# Changing a minibinder against a MarR family regulator

The target is a MarR family transcriptional regulator from Actinomycetes, possibly just one domain of it.

Target sequence: MAESAQPGDSPGFLPNQAVLALNGAQDRALAPLGVTGAQWTVIYLLHEERARTVNDLARALGTDSGATSRLVGRLVDKGLVVRDGEPGATRRTPLALSAEARQRYPRMRATVAATLAGLTEGIPARSLVQLGDTLKTIIDNAGRPSTAAGEQETRP

Starting binder: MSSEEIEEAAQKLLTEALDLIEEVFAQGSISEEIWELALELMDLAAALVEAMDKDDKEKIEKLMKEMREDMKKLEEAVEEEEEEEEER

Predicted starting complex, target first:
Amino acid sequence: MAESAQPGDSPGFLPNQAVLALNGAQDRALAPLGVTGAQWTVIYLLHEERARTVNDLARALGTDSGATSRLVGRLVDKGLVVRDGEPGATRRTPLALSAEARQRYPRMRATVAATLAGLTEGIPARSLVQLGDTLKTIIDNAGRPSTAAGEQETRP
Amino acid sequence: MSSEEIEEAAQKLLTEALDLIEEVFAQGSISEEIWELALELMDLAAALVEAMDKDDKEKIEKLMKEMREDMKKLEEAVEEEEEEEEER
Repeated sequence: MAESAQPGDSPGFLPNQAVLALNGAQDRALAPLGVTGAQWTVIYLLHEERARTVNDLARALGTDSGATSRLVGRLVDKGLVVRDGEPGATRRTPLALSAEARQRYPRMRATVAATLAGLTEGIPARSLVQLGDTLKTIIDNAGRPSTAAGEQETRP
Repeated sequence: MSSEEIEEAAQKLLTEALDLIEEVFAQGSISEEIWELALELMDLAAALVEAMDKDDKEKIEKLMKEMREDMKKLEEAVEEEEEEEEER
């Protein structure tokens, strides 16, 4: 089978490479605060009330429930997440941030924001606007049904 | 202001700034001016956290002033663009 295209100009590789770079930068920036980027995402989703259970988190993260449960377990071990539920915790047991996590949340949040600002250093704001528009177009195109043999590639 | 009063005010302002940034980005199409102001506010928020970690009260007060000014500019820019859209 042919190998994947090299990192470079491919619109299939560059967005993925950018996500990997962002994730690495977030992990490094958050390390002094004692959390990984994945752990931060759980804290964010619970703080913003966009998830309440392991199952909710797994859906939001796009990962399986087993991996998500282990991630939550590490946060419970760190005292940042608490389970509010019945004996024999399940993937449907409600989760909440501890008081400590709520106190630390603004600092983690600001660190993540600063990471994005650092990664965009030297990029004109107009280019960032154009990037956003381009990515939204790609996402919209990916949601279109394909037709048999002949749909032209579309551009906004 | 006492040291505790300064830190409490800084924490509240930090929360308000980050809420504004998230609200702005949730609106969708974002102009170049709004992007620049939001990125500057993100940098100021990071600097404020660092100053709070070092208990640098003079820098905390300076950054809070800069953040309030930037937040006002950002809110005004958003309002101005919303008014332009309504006139169309």

Every structure here is computed, and every effect on binding is a judgment from a model's prediction, not a measurement.

## Candidate 1

What happens when the starting binder, the first incumbent, takes L14I in helix 1 and E32K in helix 2?

Predicted binding is weaker. In the incumbent, L14 rests on target P106, and E32 on target A125 and R126. The candidate cannot be placed reliably, so its contacts are unknown. Isoleucine may fit the proline less well, or lysine may be repelled by R126.

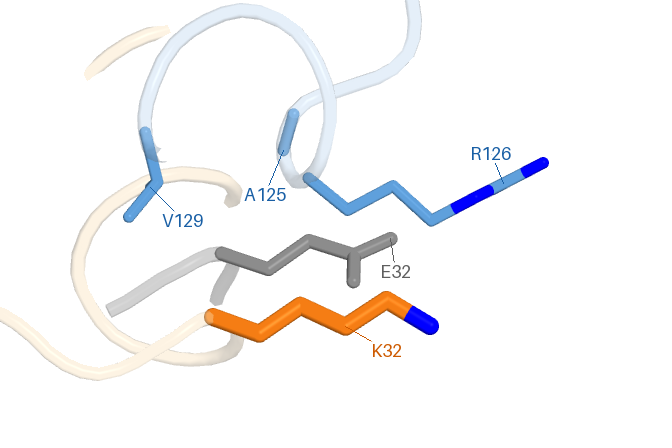
E32K beside target A125, R126 and V129, with old side chains gray, new ones orange and target residues blue in all close-ups. Only one of the repeated predictions is pictured each time, with dashes for its possible hydrogen bonds; the description keeps to bonds found in a majority of the models.

## Candidate 2

How does the binder fare with L18E in helix 1, S31K in the loop and E36L in helix 2?

It is far less likely to bind, by the model. L18 normally lies against target R109 and A110, with a backbone hydrogen bond to R109. S31 only grazes target V129, and E36 meets target A125. No dependable pose emerges, but putting a charge into the leucine's largely nonpolar contact is a plausible cost.

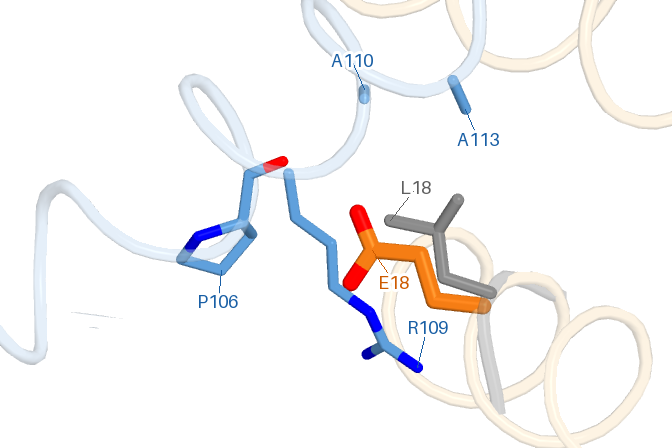
L18E, overlaid on the earlier pose, with target P106, R109, A110 and A113.

## Candidate 3

What follows from the loop changes G28Y and I30L, together with V49I in helix 2?

The predicted effect is negative. G28 and I30 only brush target K136 and V129, respectively, while V49 sits against target R107. The new arrangement is uncertain. Losing glycine could strain the loop, or isoleucine could crowd the arginine.

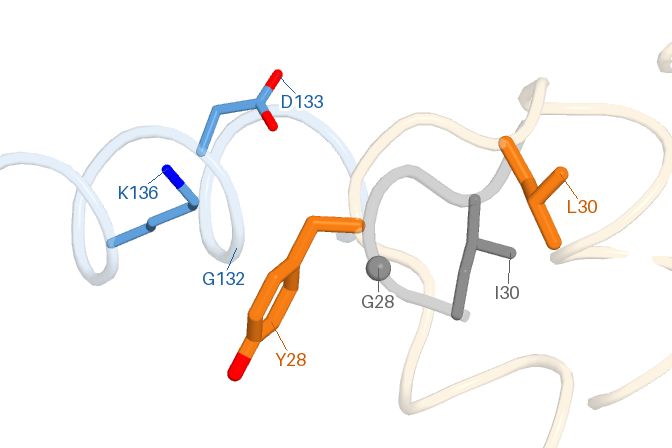
G28Y and I30L with target G132, D133 and K136.

## Candidate 4

What do E22D in helix 1 and E32Q in helix 2 do?

The pair is predicted to be harmful. E22 forms a salt bridge with target R109, despite the like charge of target E48 nearby. Aspartate keeps the charge but may fall short of the arginine. Glutamine removes a charge beside target R126. Without a trustworthy pose, neither explanation can be checked.

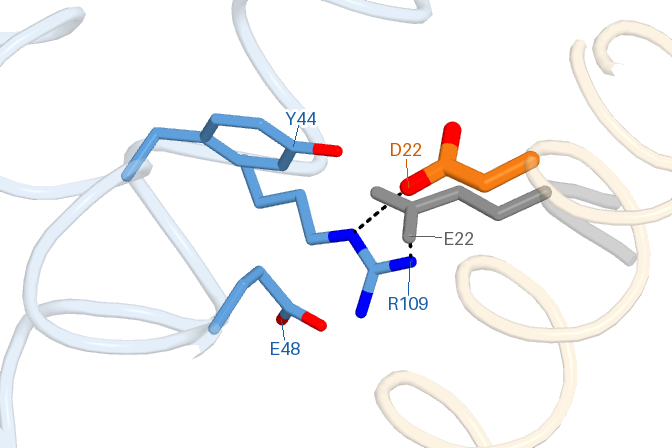
E22D with target Y44, E48 and R109.

## Candidate 5

How do S29G in the loop and E32N and D53Y in helix 2 affect the prediction?

Predicted binding is much weaker, and the model settles on no clear pose. S29 has only a glancing contact with target K136, and E32 borders target A125 and R126. D53 makes a salt bridge with target R107 that tyrosine cannot reproduce, which may account for part of the loss.

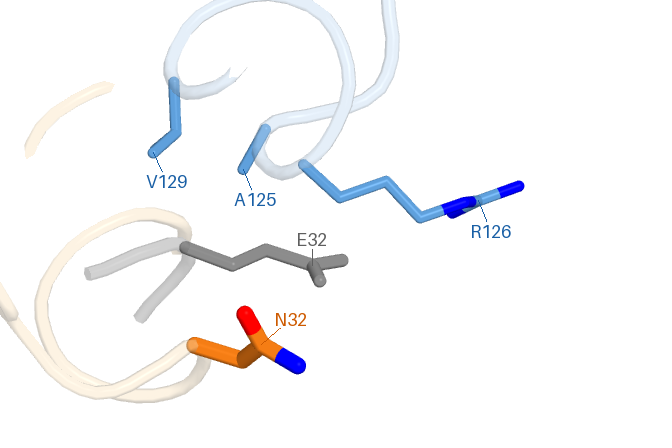
E32N with target A125, R126 and V129.

## Candidate 6

What comes of three changes in helix 2: L39K, D43K and M52Q?

This candidate is more likely to bind, by the model, and becomes the incumbent with all three. K39 keeps the leucine's contact with target A117, probably through its hydrocarbon stem. K43 has no lasting contact in this structure, although the two lysines make the surface near target E121 more positive.

Q52 reaches target R107, where methionine had no stable partner. Binder Q11 and L14 also settle against R107, and Q11 hydrogen-bonds to the backbone of target Q103, while binder E32 leaves target R126. Closer packing around R107 may explain the gain, but no change is tested alone.

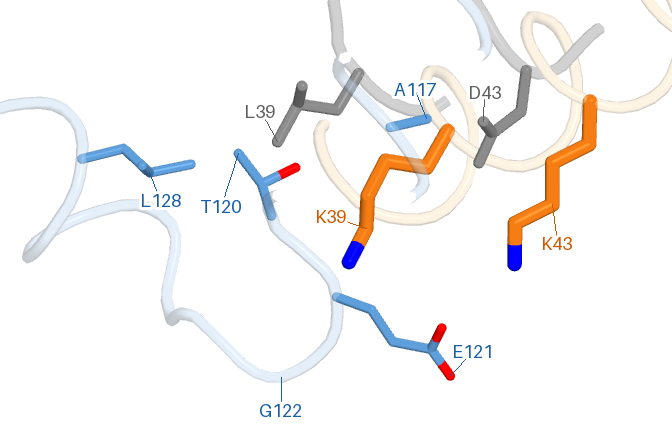
L39K and D43K with target A117, T120, E121 and L128.

## Candidate 7

What if T15S in helix 1 joins Q52M and D53S in helix 2?

The predicted effect is negative. S15 skims target P106 and R109 as threonine does, and M52 still touches target R107, but S53 gives up the salt bridge to R107. Binder Q11 and L14 also leave that arginine, and K39 leaves target A117. New contacts, from binder E7 to R107 and from L14 to target A110, apparently fail to compensate.

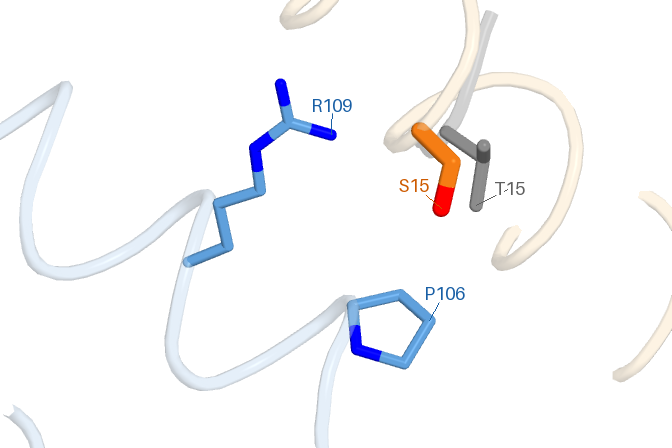
T15S with target P106 and R109.

## Candidate 8

How does the incumbent respond to Q11D in helix 1, E32Q in helix 2 and K57A in helix 3?

Predicted binding is stronger, and all three changes carry forward. Position 11 trades its hydrogen bond to target Q103 and its packing on target R107 for a salt bridge with R107. Binder E7 forms one too, so charge pairing is a likely source of the gain.

Q32 packs less than glutamate but keeps its hydrogen bond to the backbone of target A125. Position 57 has no regular target contact before or after. E32Q also appears in candidate 4, so that loss need not have come from the glutamine.

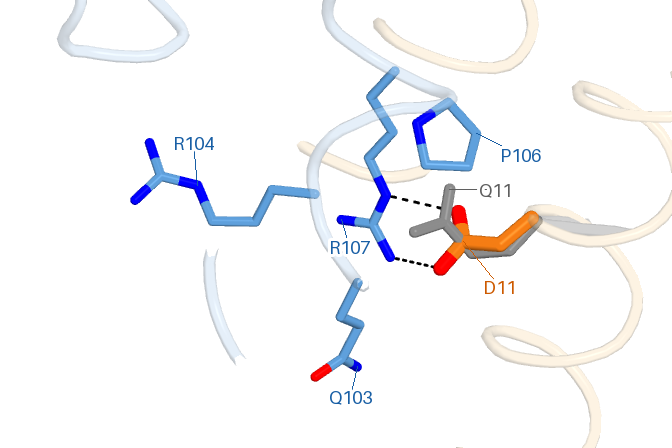
Q11D with target Q103, P106 and R107.

## Candidate 9

What is the effect of E7N in helix 1 with A46G in helix 2?

The pair is predicted to be helpful, making this the incumbent. The contacts do not readily explain why. N7 loses the salt bridge to target R107, G46 only brushes target A110 and A114 (alanine brushes A114), and binder E22 comes close to target E48. However, binder D11 now rests on target P106 and L14 on A110, so the smaller side chains may let the helices sit more snugly.

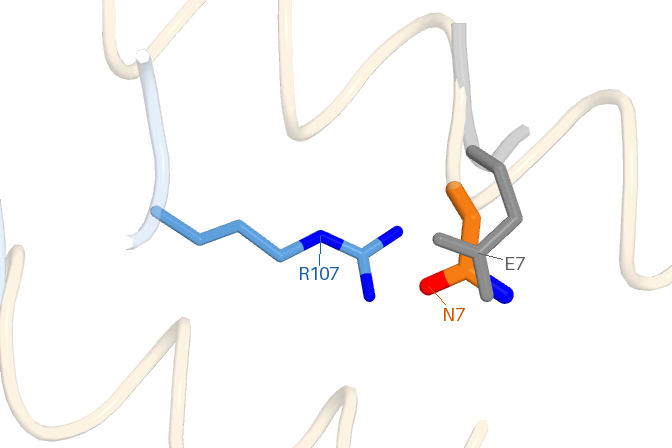
E7N with target R107.

## Candidate 10

What happens with D11Y in helix 1 and V49D in helix 2?

The candidate is much less likely to bind, by the model. Y11 stays on target P106 but loses the salt bridge to target R107. D49 keeps valine's contact with R107 and adds a bridge of its own, yet binder L14 and Q52 both lose their packing there. A bridge from another position apparently does not make up for disturbed packing.

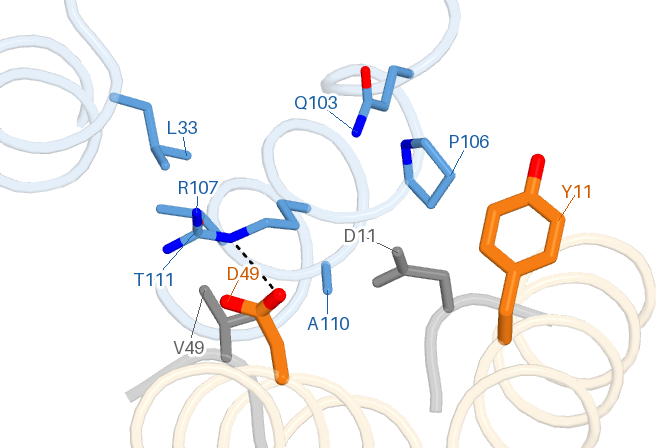
V49D and D11Y with target L33, P106, R107 and A110.

## Candidate 11

Do I30L in the loop and Q52E in helix 2 alter the prediction?

They are predicted to be harmless, with no real gain, so the incumbent stays. L30 packs on target A125, which isoleucine only grazes. E52 keeps the contact with target R107 and adds a salt bridge. That arginine already pairs with binder D11, so another acid may have little to offer.

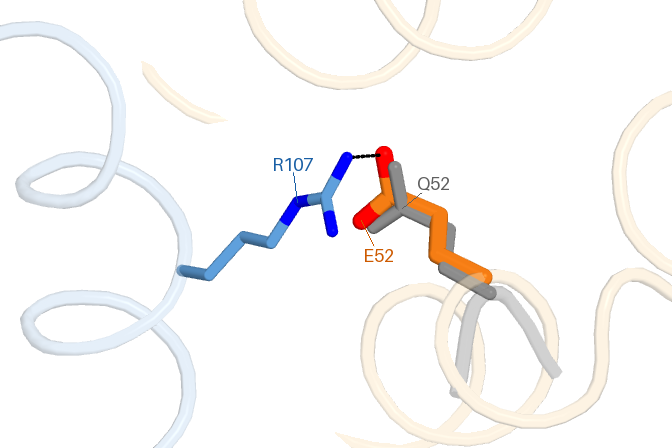
Q52E with target R107.

## Candidate 12

How does the binder fare with L14A and E22A in helix 1 and V49E in helix 2?

The predicted effect is strongly negative, and the pose becomes unreliable. L14 spans target P106, R107 and A110, a surface alanine is probably too small to cover. E22A removes a salt bridge to target R109, and V49E puts a charge where valine packs on R107. Any of these could contribute.

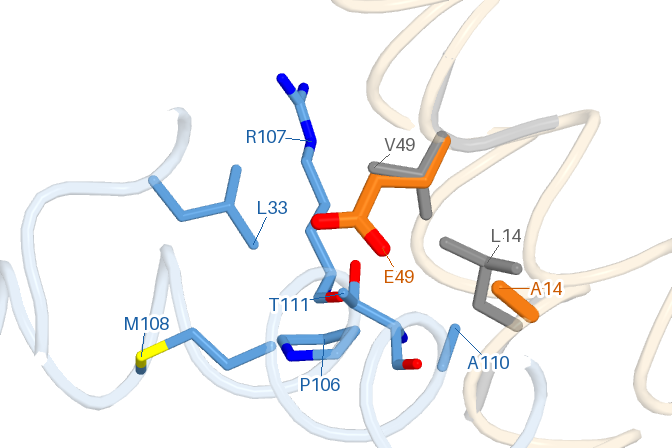
V49E and L14A, overlaid on the earlier pose, with target P106, R107, A110 and T111.

## Candidate 13

What follows from L18K in helix 1 and V49N in helix 2?

Predicted binding is far weaker, with no convincing placement on the target. L18K brings a positive charge to the contact with target R109 and A110, while V49N makes the contact with target R107 polar. Candidates with either charge at position 18 fare badly, suggesting a preference for nonpolar packing, though both carry other changes.

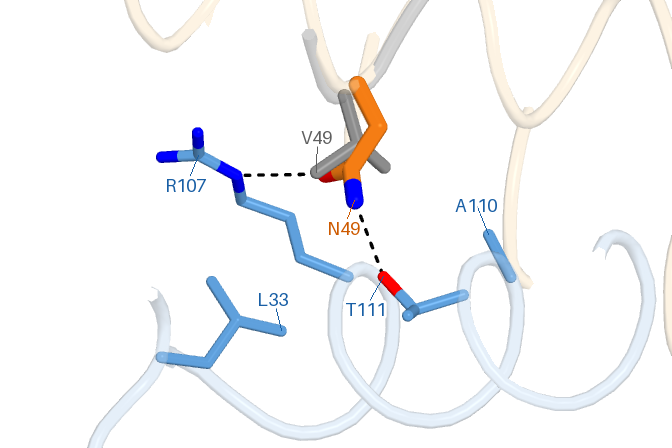
V49N with target L33, R107, A110 and T111.

## Candidate 14

What do N7D and D19N in helix 1 do alongside A45E in helix 2?

Together they are predicted to be very harmful. D7 gains a salt bridge with target R107, but position 19's bridge to target R109 becomes a neutral hydrogen bond, and binder D11 slips off target P106. Position 45, already brushing target A110, now grazes A113 too. A glutamate beside these alanines probably sheds water without finding a partner for its charge.

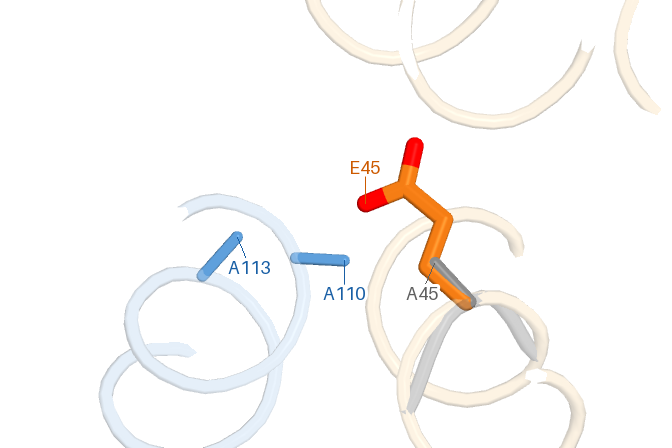
A45E with target A110 and A113.

## Candidate 15

What comes of E22K in helix 1 with K39M and A45Y in helix 2?

By the model, the candidate is far less likely to bind, and its position is unresolved. E22K replaces the partner of target R109 with a like charge. A45Y adds bulk beside target A110, where room may be scarce. K39M seems a milder suspect, since both leucine and lysine can pack on target A117.

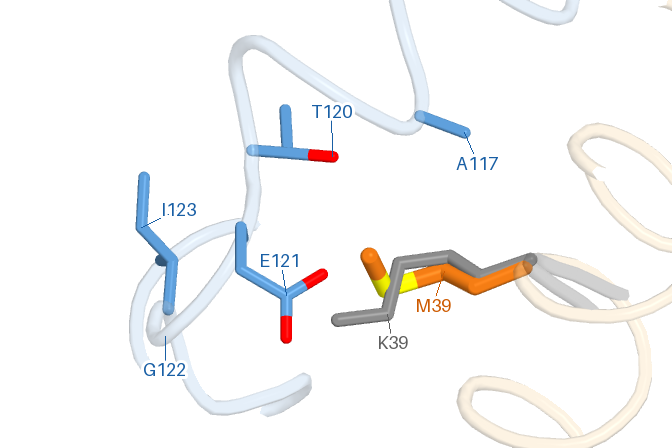
K39M, overlaid on the earlier pose, with target A117, T120 and E121.

## Candidate 16

How do L14Y in helix 1 and W35L and V49Y in helix 2 turn out?

Predicted binding is much weaker, and no pose is credible. W35 covers target T120, A125 and L128 and hydrogen-bonds to the backbone of target I123. Leucine offers less surface and no side-chain hydrogen bond. The two tyrosines may also crowd target R107, where the smaller L14 and V49 fit.

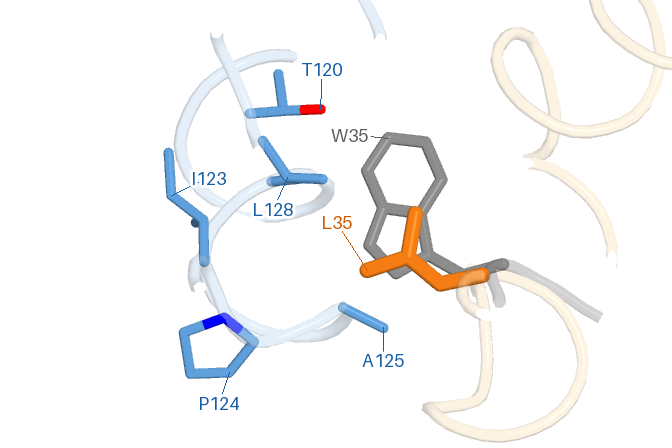
W35L with target T120, I123, A125 and L128.

## What this target wants

Candidate 9 is the best overall, with a confidently modelled interface and predicted binding far stronger than the start's. It carries E7N, Q11D, E32Q, L39K, D43K, A46G, M52Q and K57A. In its structure, K43 also packs on target A117 and forms a salt bridge with target E121.

Final binder: MSSEEINEAADKLLTEALDLIEEVFAQGSISQEIWELAKELMKLAGALVEAQDKDDAEKIEKLMKEMREDMKKLEEAVEEEEEEEEER

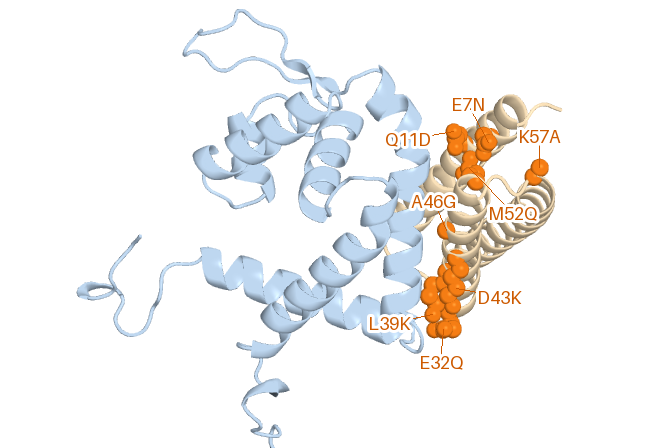
The final complex, with the target pale blue, the binder pale orange and side chains that differ from the start as orange spheres.

Because changes always come in groups, preferences at single positions are inferences. Around target P106 to A110, the predictions favor medium-sized nonpolar side chains at binder L14, L18 and V49. They also favor acids facing the target's arginines: D11 for R107, and D19 and E22 for R109. Binder position 52 accepts glutamine or glutamate beside R107.

Along the target's alanine-rich helix, the predictions favor small residues at binder 45 and 46, M42 against target A113 and A117, and lysines at binder 39 and 43. Beyond it, they favor the large ring of binder W35 and a hydrogen bond from binder Q32, both engaging the target's backbone.

The predictions argue against charge at binder 18, bulk or charge at 45, replacing L14, W35 or V49, and removing the acids that face target R109. They do not reward simply adding salt bridges to target R107, especially when the surrounding packing is lost.